How does a small two-helix protein hold a surface that is mostly greasy, yet dotted with charges of both signs? The target is hydrogenase 2 maturation protease, a bacterial enzyme that trims a hydrogenase precursor as it matures. All structures and outcomes here are computed, and no experiment has confirmed them.

Target sequence: MERITVLGIGNILLQDEGFGVRVIEQLQQRYCFPANVQVLDGGTLGLELIRFITGTNKLMVIDAIDGGGAPGFFYRFAGSEAELYLQHQVSMHELGLKDVLATLTLLEKPVGEVIIMGVEPASLELGLALSAPVSAMVDRALLEIIAQLAVWQVEAGLNGTIKTGVY

Starting binder: MKEEYKEALKIAKKYMKKEKKEYKKFMKEFLEENGGNNEELKKALRSFYDKQIAYIKELIKEVKKKL

The target offers leucines and isoleucines such as Leu13, Leu47, Ile50, Leu107 and Leu128, which call for oily partners. Among them sit the acids Glu48, Glu94 and Asp99 and the bases Arg51 and Lys109, which call for opposite charge. The binder answers with helix 1 (roughly its first half) and helix 2 (the rest). Each trial changes the baseline, the best design so far, and asks what the change does.

## Trial 1: E4L, L45A, Y49F, L59F

On helix 1, the binder's Glu4 packs on the target's Gly127 and Leu128, and its side chain hydrogen-bonds to the backbone of Leu128. On helix 2, Leu45 lightly touches the target's Leu47, Ile50 and Thr103, Tyr49 packs on Leu47, and Leu59 packs on Leu14. Is it true, as a colleague thinks, that the variant with all four mutations is predicted to bind more poorly than the baseline?

Yes, the colleague is right: predicted binding is far weaker, and the baseline stands. The model gives no pose it trusts, so new contacts cannot be read. One plausible factor is that Leu4 cannot make Glu4's side-chain hydrogen bond, but the four mutations are not separated.

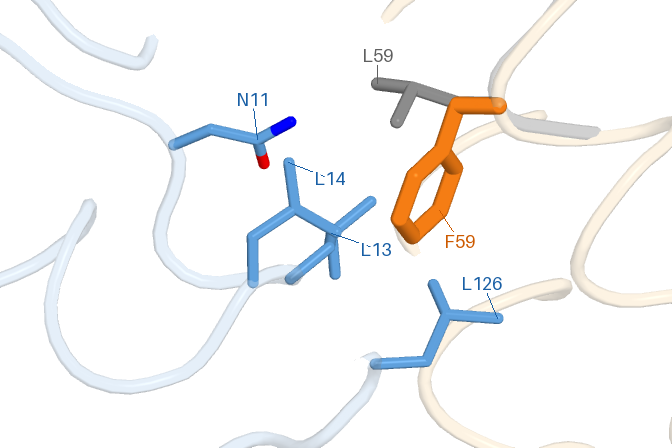
L59F, laid onto the earlier design's pose, with target residues Asn11, Leu13, Leu14 and Leu126; the old side chain is gray, the new one orange and the target's residues blue. Only one of the repeated predictions is pictured each time, with dashes for its possible hydrogen bonds; the text counts only contacts that most of the models share.

## Trial 2: A12M, E19D, E40D, L45M

On helix 1, the binder's Ala12 brushes the target's Leu13, while Glu19 packs on Gly46 and hydrogen-bonds to the backbone of Leu47. On helix 2, Glu40 packs on the target's Leu106, and Leu45 makes the light contacts already described. How would predicted binding shift if the binder took on all four mutations?

It would probably weaken, and by a large margin, so the baseline is unchanged. Again there is no reliable pose to inspect. Met12 is much bulkier than alanine and may crowd the helix against the target, though the trial cannot single it out.

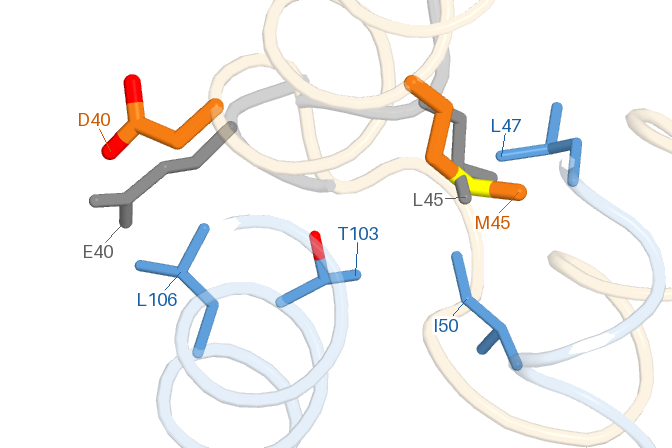
L45M and E40D, with target residues Leu47, Ile50, Thr103 and Leu106.

## Trial 3: F26V, L45M, F48H, E62I

The binder's Phe26, on helix 1, packs on the target's Leu47, Glu48 and Arg51. On helix 2, Phe48 packs among Gly46, Leu47, Ile50, Gly96, Asp99 and Val100, Leu45 touches its neighbors lightly, and Glu62 grazes Leu126. Is this variant predicted to be worse at binding than the baseline?

Yes, much worse by prediction, and the baseline is kept. The modelled placement is too uncertain to show what the new side chains touch. A polar histidine probably suits the mostly oily surroundings of position 48 poorly, but three other mutations share the result.

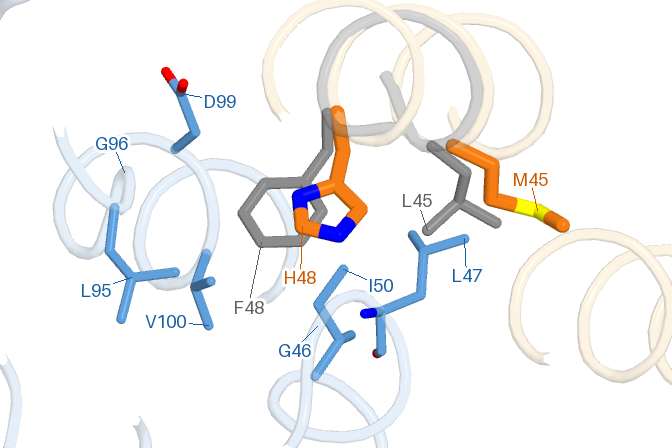
F48H and L45M, laid onto the earlier design's pose, with target residues Gly46, Leu47, Ile50, Leu95, Gly96, Asp99 and Val100.

## Trial 4: F26K, E33D, F48Y, Q52W

Phe26 and Phe48 make the same contacts as before. The binder's Glu33, near the end of helix 1, forms a salt bridge with the target's Arg51, and Gln52, on helix 2, only grazes Gly46 and Leu95. Would you expect these four mutations together to help the binder engage the target?

No, they should hinder engagement badly, according to the prediction, so the baseline stays. No dependable pose emerges. Lys26 would bring a positive charge toward the target's Arg51, a likely source of repulsion, although the loss belongs to the set as a whole.

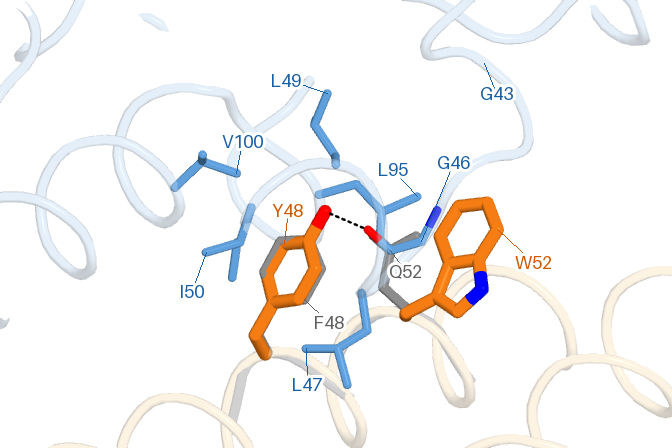
F48Y and Q52W, with target residues Gly43, Gly46, Leu47, Leu49, Ile50, Leu95 and Val100.

## Trial 5: E4L, A8G, E19L, L59D

Glu4 and Glu19 each hydrogen-bond to the target's backbone, at Leu128 and Leu47. Ala8, on helix 1, has slight contact with the target's Leu13, and Leu59, on helix 2, packs on Leu14. If all four mutations went into the binder, would the modelled complex be more or less stable?

Less stable, by a wide predicted margin; the baseline holds. The model cannot place the variant with confidence. Asp59 would set a charge against the target's oily Leu14, which is probably costly, but its share is unknown.

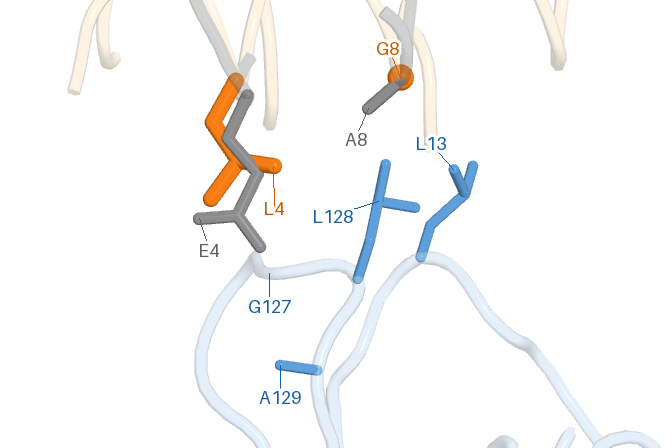
E4L and A8G, with target residues Leu13, Gly127, Leu128 and Ala129.

## Trial 6: F26M

This trial changes helix 1 at one place only. The binder's Phe26 packs on the target's Leu47, Glu48 and Arg51. Is the variant predicted to bind less well than the baseline?

Yes, the predicted binding is poorer, clearly though not drastically, and the baseline remains. Methionine is oily too, and with no trustworthy pose to examine, the contacts do not explain the loss.

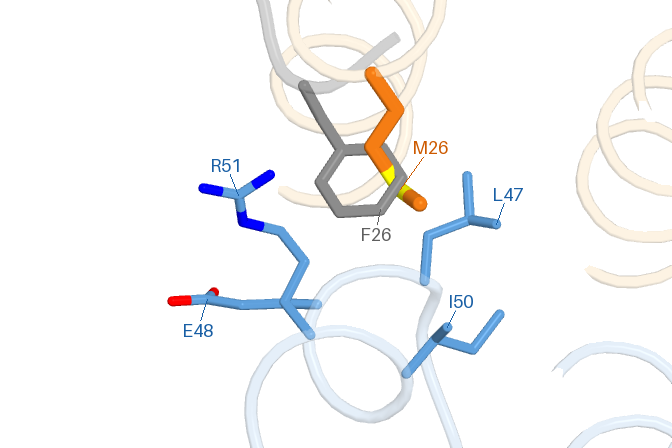
F26M, with target residues Leu47, Glu48, Ile50 and Arg51.

## Trial 7: E19I

The binder's Glu19, midway along helix 1, packs on the target's Gly46, and its side chain hydrogen-bonds to the backbone of Leu47. Is a colleague right to think that replacing it with isoleucine makes predicted binding poorer?

No, predicted binding is comparable, so the baseline is left as it was. Ile19 has no lasting contact with the target. Losing a hydrogen bond at no visible cost suggests that Glu19 contributes little here.

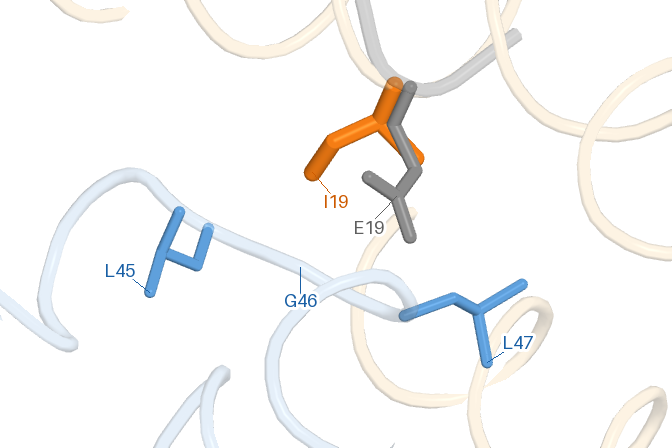
E19I, with target residues Leu45, Gly46 and Leu47.

## Trial 8: Q52R

On helix 2, the binder's Gln52 only skims the target's Gly46 and Leu95. How would predicted binding shift if an arginine took its place?

It would probably strengthen, and Q52R joins the baseline. Arg52 now packs properly on the target's Gly46. Its longer side chain likely offers more surface to share, and since this mutation is alone, the predicted gain is its own.

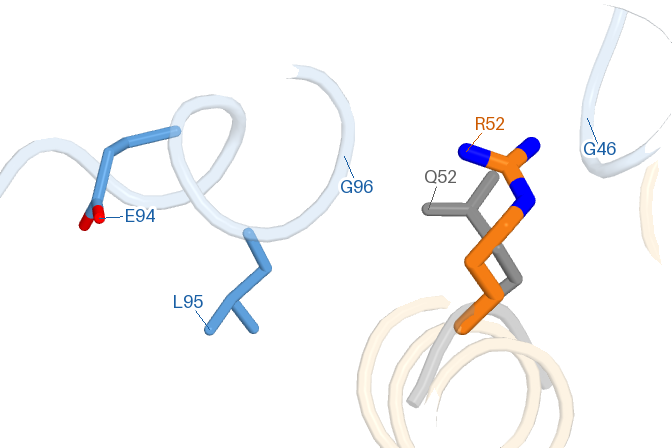
Q52R, with target residues Gly46, Glu94, Leu95 and Gly96.

## Trial 9: E22N, F26E, F30L

All three positions lie on helix 1. In the baseline the binder's Glu22 has no steady contact, Phe26 packs on the target's Leu47, Glu48 and Arg51, and Phe30 packs on Ile50, Arg51 and Leu107. Is the triple variant predicted to be worse at binding than the baseline?

No, it is predicted to be better, and all three mutations are carried forward. Asn22 hydrogen-bonds to the target's Glu48. Glu26 forms a salt bridge with Arg51, though it also sits near the like-charged Glu48, and Leu30 keeps Ile50 and Arg51 but not Leu107. The binder's Glu33 loses its own salt bridge with Arg51. Opposite charges at Glu26 and Arg51 plausibly help, but the three mutations cannot be ranked.

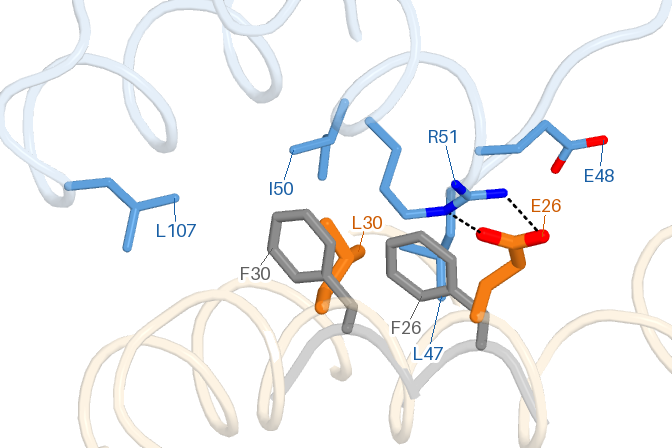
F26E and F30L, with target residues Leu47, Glu48, Ile50, Arg51 and Leu107.

## Trial 10: E4Y, E33K, A44L

The binder's Glu4 still hydrogen-bonds to the backbone of the target's Leu128. Glu33 now sits loosely by Arg51 and Lys109, and Ala44, on helix 2, lightly meets Thr103 and Leu106. Would you expect this trio to help the binder engage the target?

No, it should hinder engagement severely, as modelled, and the baseline is retained. The pose is not reliable enough to read. Lys33 would face two positive target residues, so repulsion is a reasonable suspicion, but only one of three possible causes.

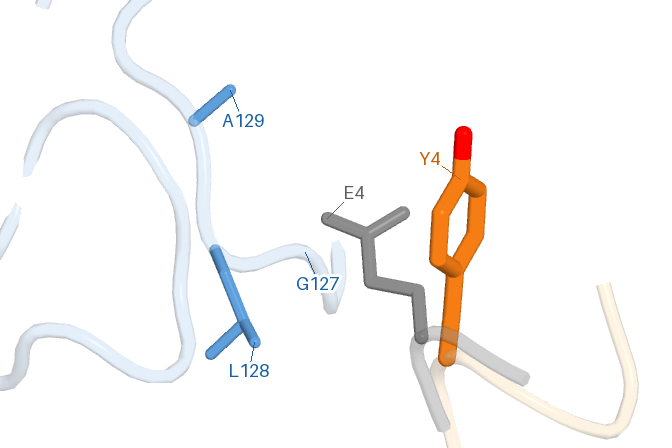
E4Y, laid onto the earlier design's pose, with target residues Gly127, Leu128 and Ala129.

## Trial 11: E29N

The binder's Glu29, on helix 1, packs on the target's Arg51 and forms a salt bridge with it. If asparagine replaced it, would the modelled complex be more or less stable?

About equally stable, by prediction, so the baseline does not change. Asn29 makes no lasting contact. Glu26 also pairs with Arg51 in the baseline, which may be why a second acid can be spared.

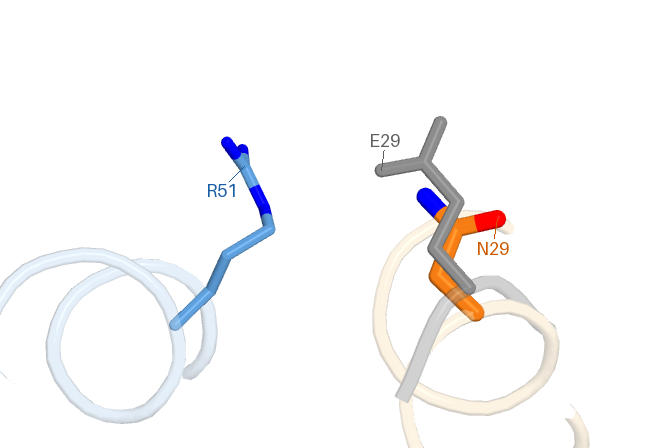
E29N, with target residue Arg51.

## Trial 12: E7A, Y23I

On helix 1, the binder's Glu7 packs on the target's Leu128, and Tyr23 packs on Leu47. Is the double variant predicted to bind less well than the baseline?

Yes, its predicted binding is much poorer, and the baseline stays in place. No pose is firm enough to describe. Both new side chains are smaller and may cover less of the target's leucines, but the pair is not separated.

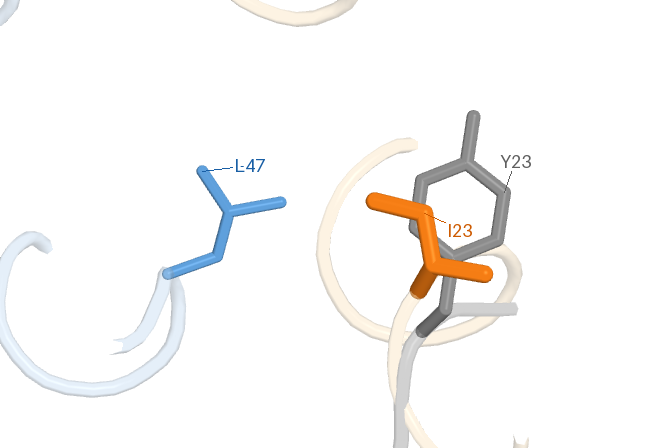
Y23I, with target residue Leu47.

## Trial 13: F48M, L59M

Both positions are on helix 2. The binder's Phe48 packs on the target's Gly46, Leu47, Gly96, Asp99 and Val100, and Leu59 packs on Leu13. Is it true, as a colleague thinks, that two methionines here are predicted to bind more poorly?

No, the variant is predicted to bind more strongly, and both mutations enter the baseline. Met48 keeps Leu47, Asp99 and Val100, gives up the two glycines, and gains Ile50 and Thr103. Met59 reaches both Leu13 and Leu14. Methionine's flexible, oily side chain probably adapts well to such surfaces, though the gain belongs to the pair.

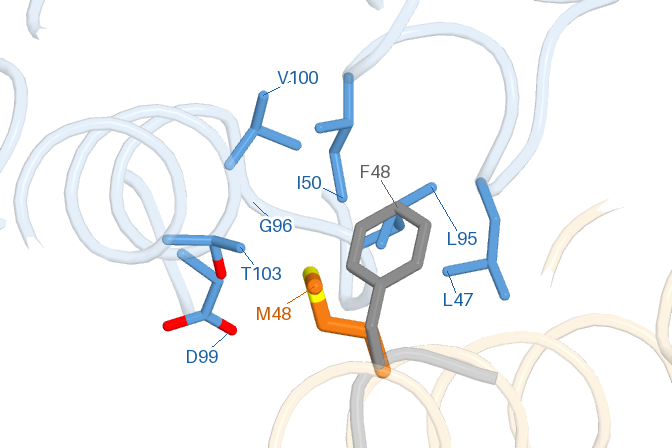
F48M, with target residues Leu47, Ile50, Leu95, Gly96, Asp99, Val100 and Thr103.

## Trial 14: E7D, Y15R, E26D

All three are on helix 1. The binder's Glu7 packs on the target's Leu128, Tyr15 lightly meets Ile12, Gly43 and Thr44, and Glu26 packs on Glu48 while holding Arg51 in a salt bridge. How would predicted binding shift with all three mutations?

It would probably not shift, and the baseline is kept. Arg15 gains a salt bridge with the target's Glu94, but Asp26 loses the one with Arg51, and Asp7 has only slight contact with Leu128. The gains and losses may simply cancel.

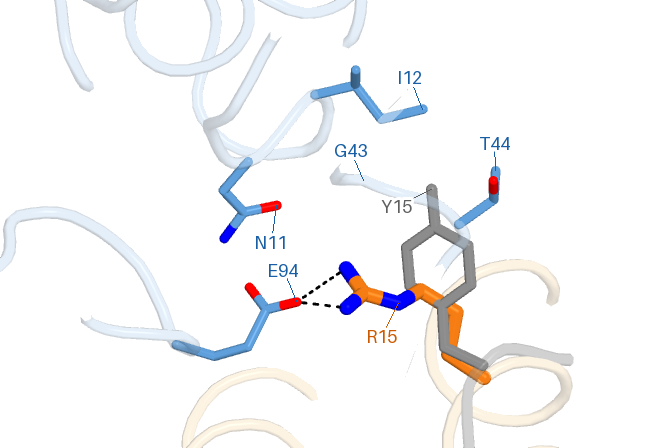
Y15R, with target residues Asn11, Ile12, Gly43, Thr44 and Glu94.

## Trial 15: E26D, Y55H, K66D

Glu26 plays the part just described. On helix 2, the binder's Tyr55 hydrogen-bonds to the target's Asn11 and packs on Glu94, and Lys66 packs on Leu126. Is this variant predicted to be worse at binding than the baseline?

Yes, far worse by prediction, so the baseline survives. Yet His55 keeps both of Tyr55's contacts. Asp26 again loses the salt bridge with Arg51, and Asp66 hardly reaches Leu126. These modest changes do not account for so large a drop.

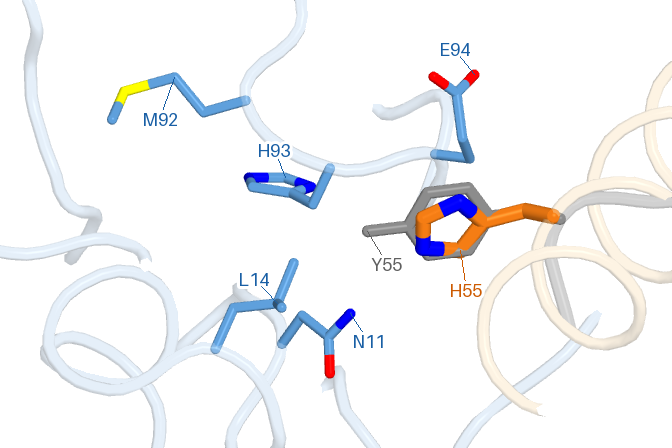
Y55H, with target residues Asn11, Leu14, Met92, His93 and Glu94.

## Trial 16: E26K

This single mutation reverses the charge on helix 1 where the binder's Glu26 packs on the target's Glu48 and bridges to Arg51. Would you expect it to help the binder engage the target?

No, it is predicted to hinder engagement, to a plain but not extreme degree, and the baseline is unaltered. Lys26 does form a salt bridge with the target's Glu48, but it now sits close to Arg51. Trading attraction to Arg51 for repulsion likely outweighs the new bond.

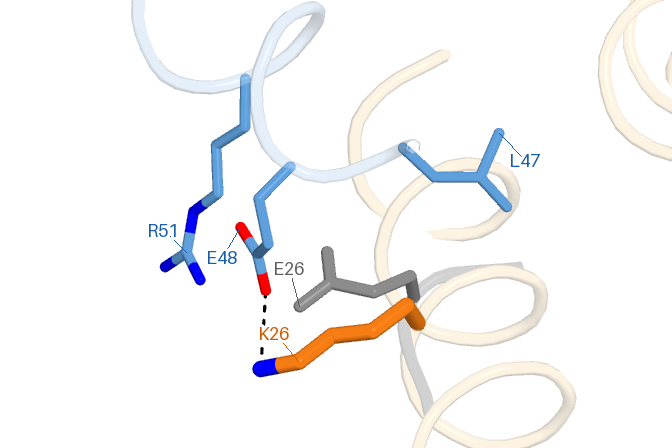
E26K, with target residues Leu47, Glu48 and Arg51.

## Trial 17: A8M, E33M, N34F, A44I

On helix 1, the binder's Ala8 grazes the target's Leu13 and Leu128, Glu33 packs on Arg51 and bridges to it, and Asn34 packs on Leu107 and hydrogen-bonds to Lys109. On helix 2, Ala44 slightly touches Thr103. If all four mutations went in, would the modelled complex be more or less stable?

More stable, by prediction, and all four become part of the baseline. Met8 packs on the target's Leu13, Leu126, Gly127 and Leu128. Phe34 packs on Thr54, Leu107 and Lys109, Met33 still packs on Arg51 without the salt bridge, and Ile44 adds only a faint touch on Leu106. Larger oily side chains probably cover more of this greasy surface, but no single mutation can claim the gain.

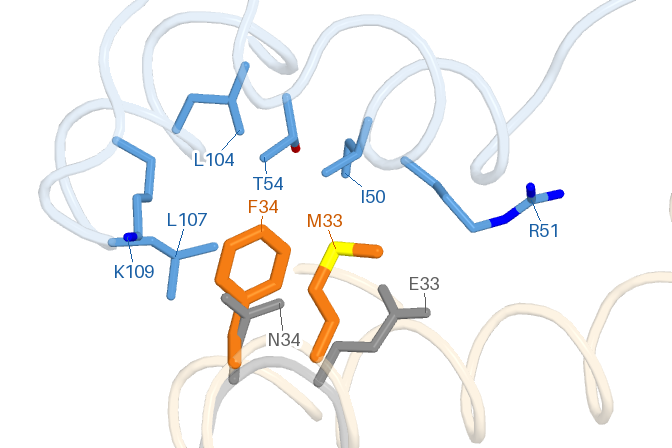
N34F and E33M, with target residues Ile50, Arg51, Thr54, Leu104, Leu107 and Lys109.

## What this target wants from a binder

The design from the last trial is the overall best, and it is predicted to bind far better than the start.

Final binder: MKEEYKEMLKIAKKYMKKEKKNYKKEMKELLEMFGGNNEELKKILRSMYDKRIAYIKEMIKEVKKKL

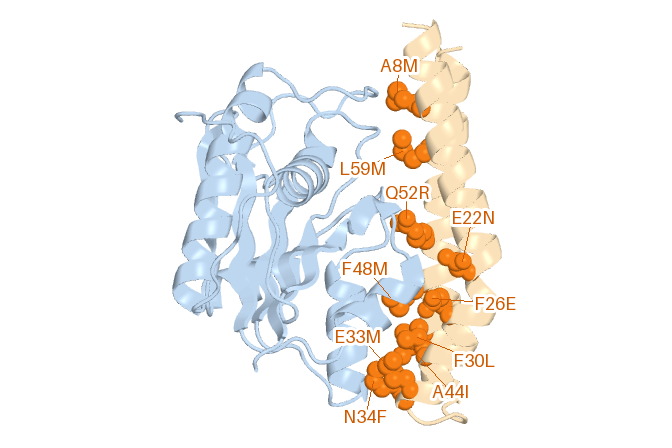
The whole final complex, with the target pale blue, the binder pale orange and the side chains that differ from the start as orange spheres.

The predictions favor flexible or bulky oily side chains over the target's leucines: Met8 by Leu13 and Leu128, Met48 by Leu47, Ile50 and Val100, Met59 by Leu13 and Leu14, and Phe34 by Leu107. All of these arrived in groups, so their individual worth is uncertain. Polar or charged replacements at positions 48 and 59 appear only in variants that fare far worse, also in company.

Near Arg51, the predictions favor an acid at position 26. Lysine there is worse on its own, while the step from phenylalanine to glutamate succeeds only as part of a trio. One acid may be enough, since Glu29 can become asparagine without predicted cost, and position 33 accepts methionine within a successful set. At position 52, arginine is the clearest single gain.

Glu4, with its hydrogen bond to the backbone of Leu128, is best left alone: every variant that replaces it fares far worse, though never in isolation. The same caution applies to Leu45 and Tyr23. Glu19 shows that a modelled hydrogen bond is not always worth protecting. What the predictions advise against, then, is positive charge facing Arg51 and polar groups pressed against the leucines.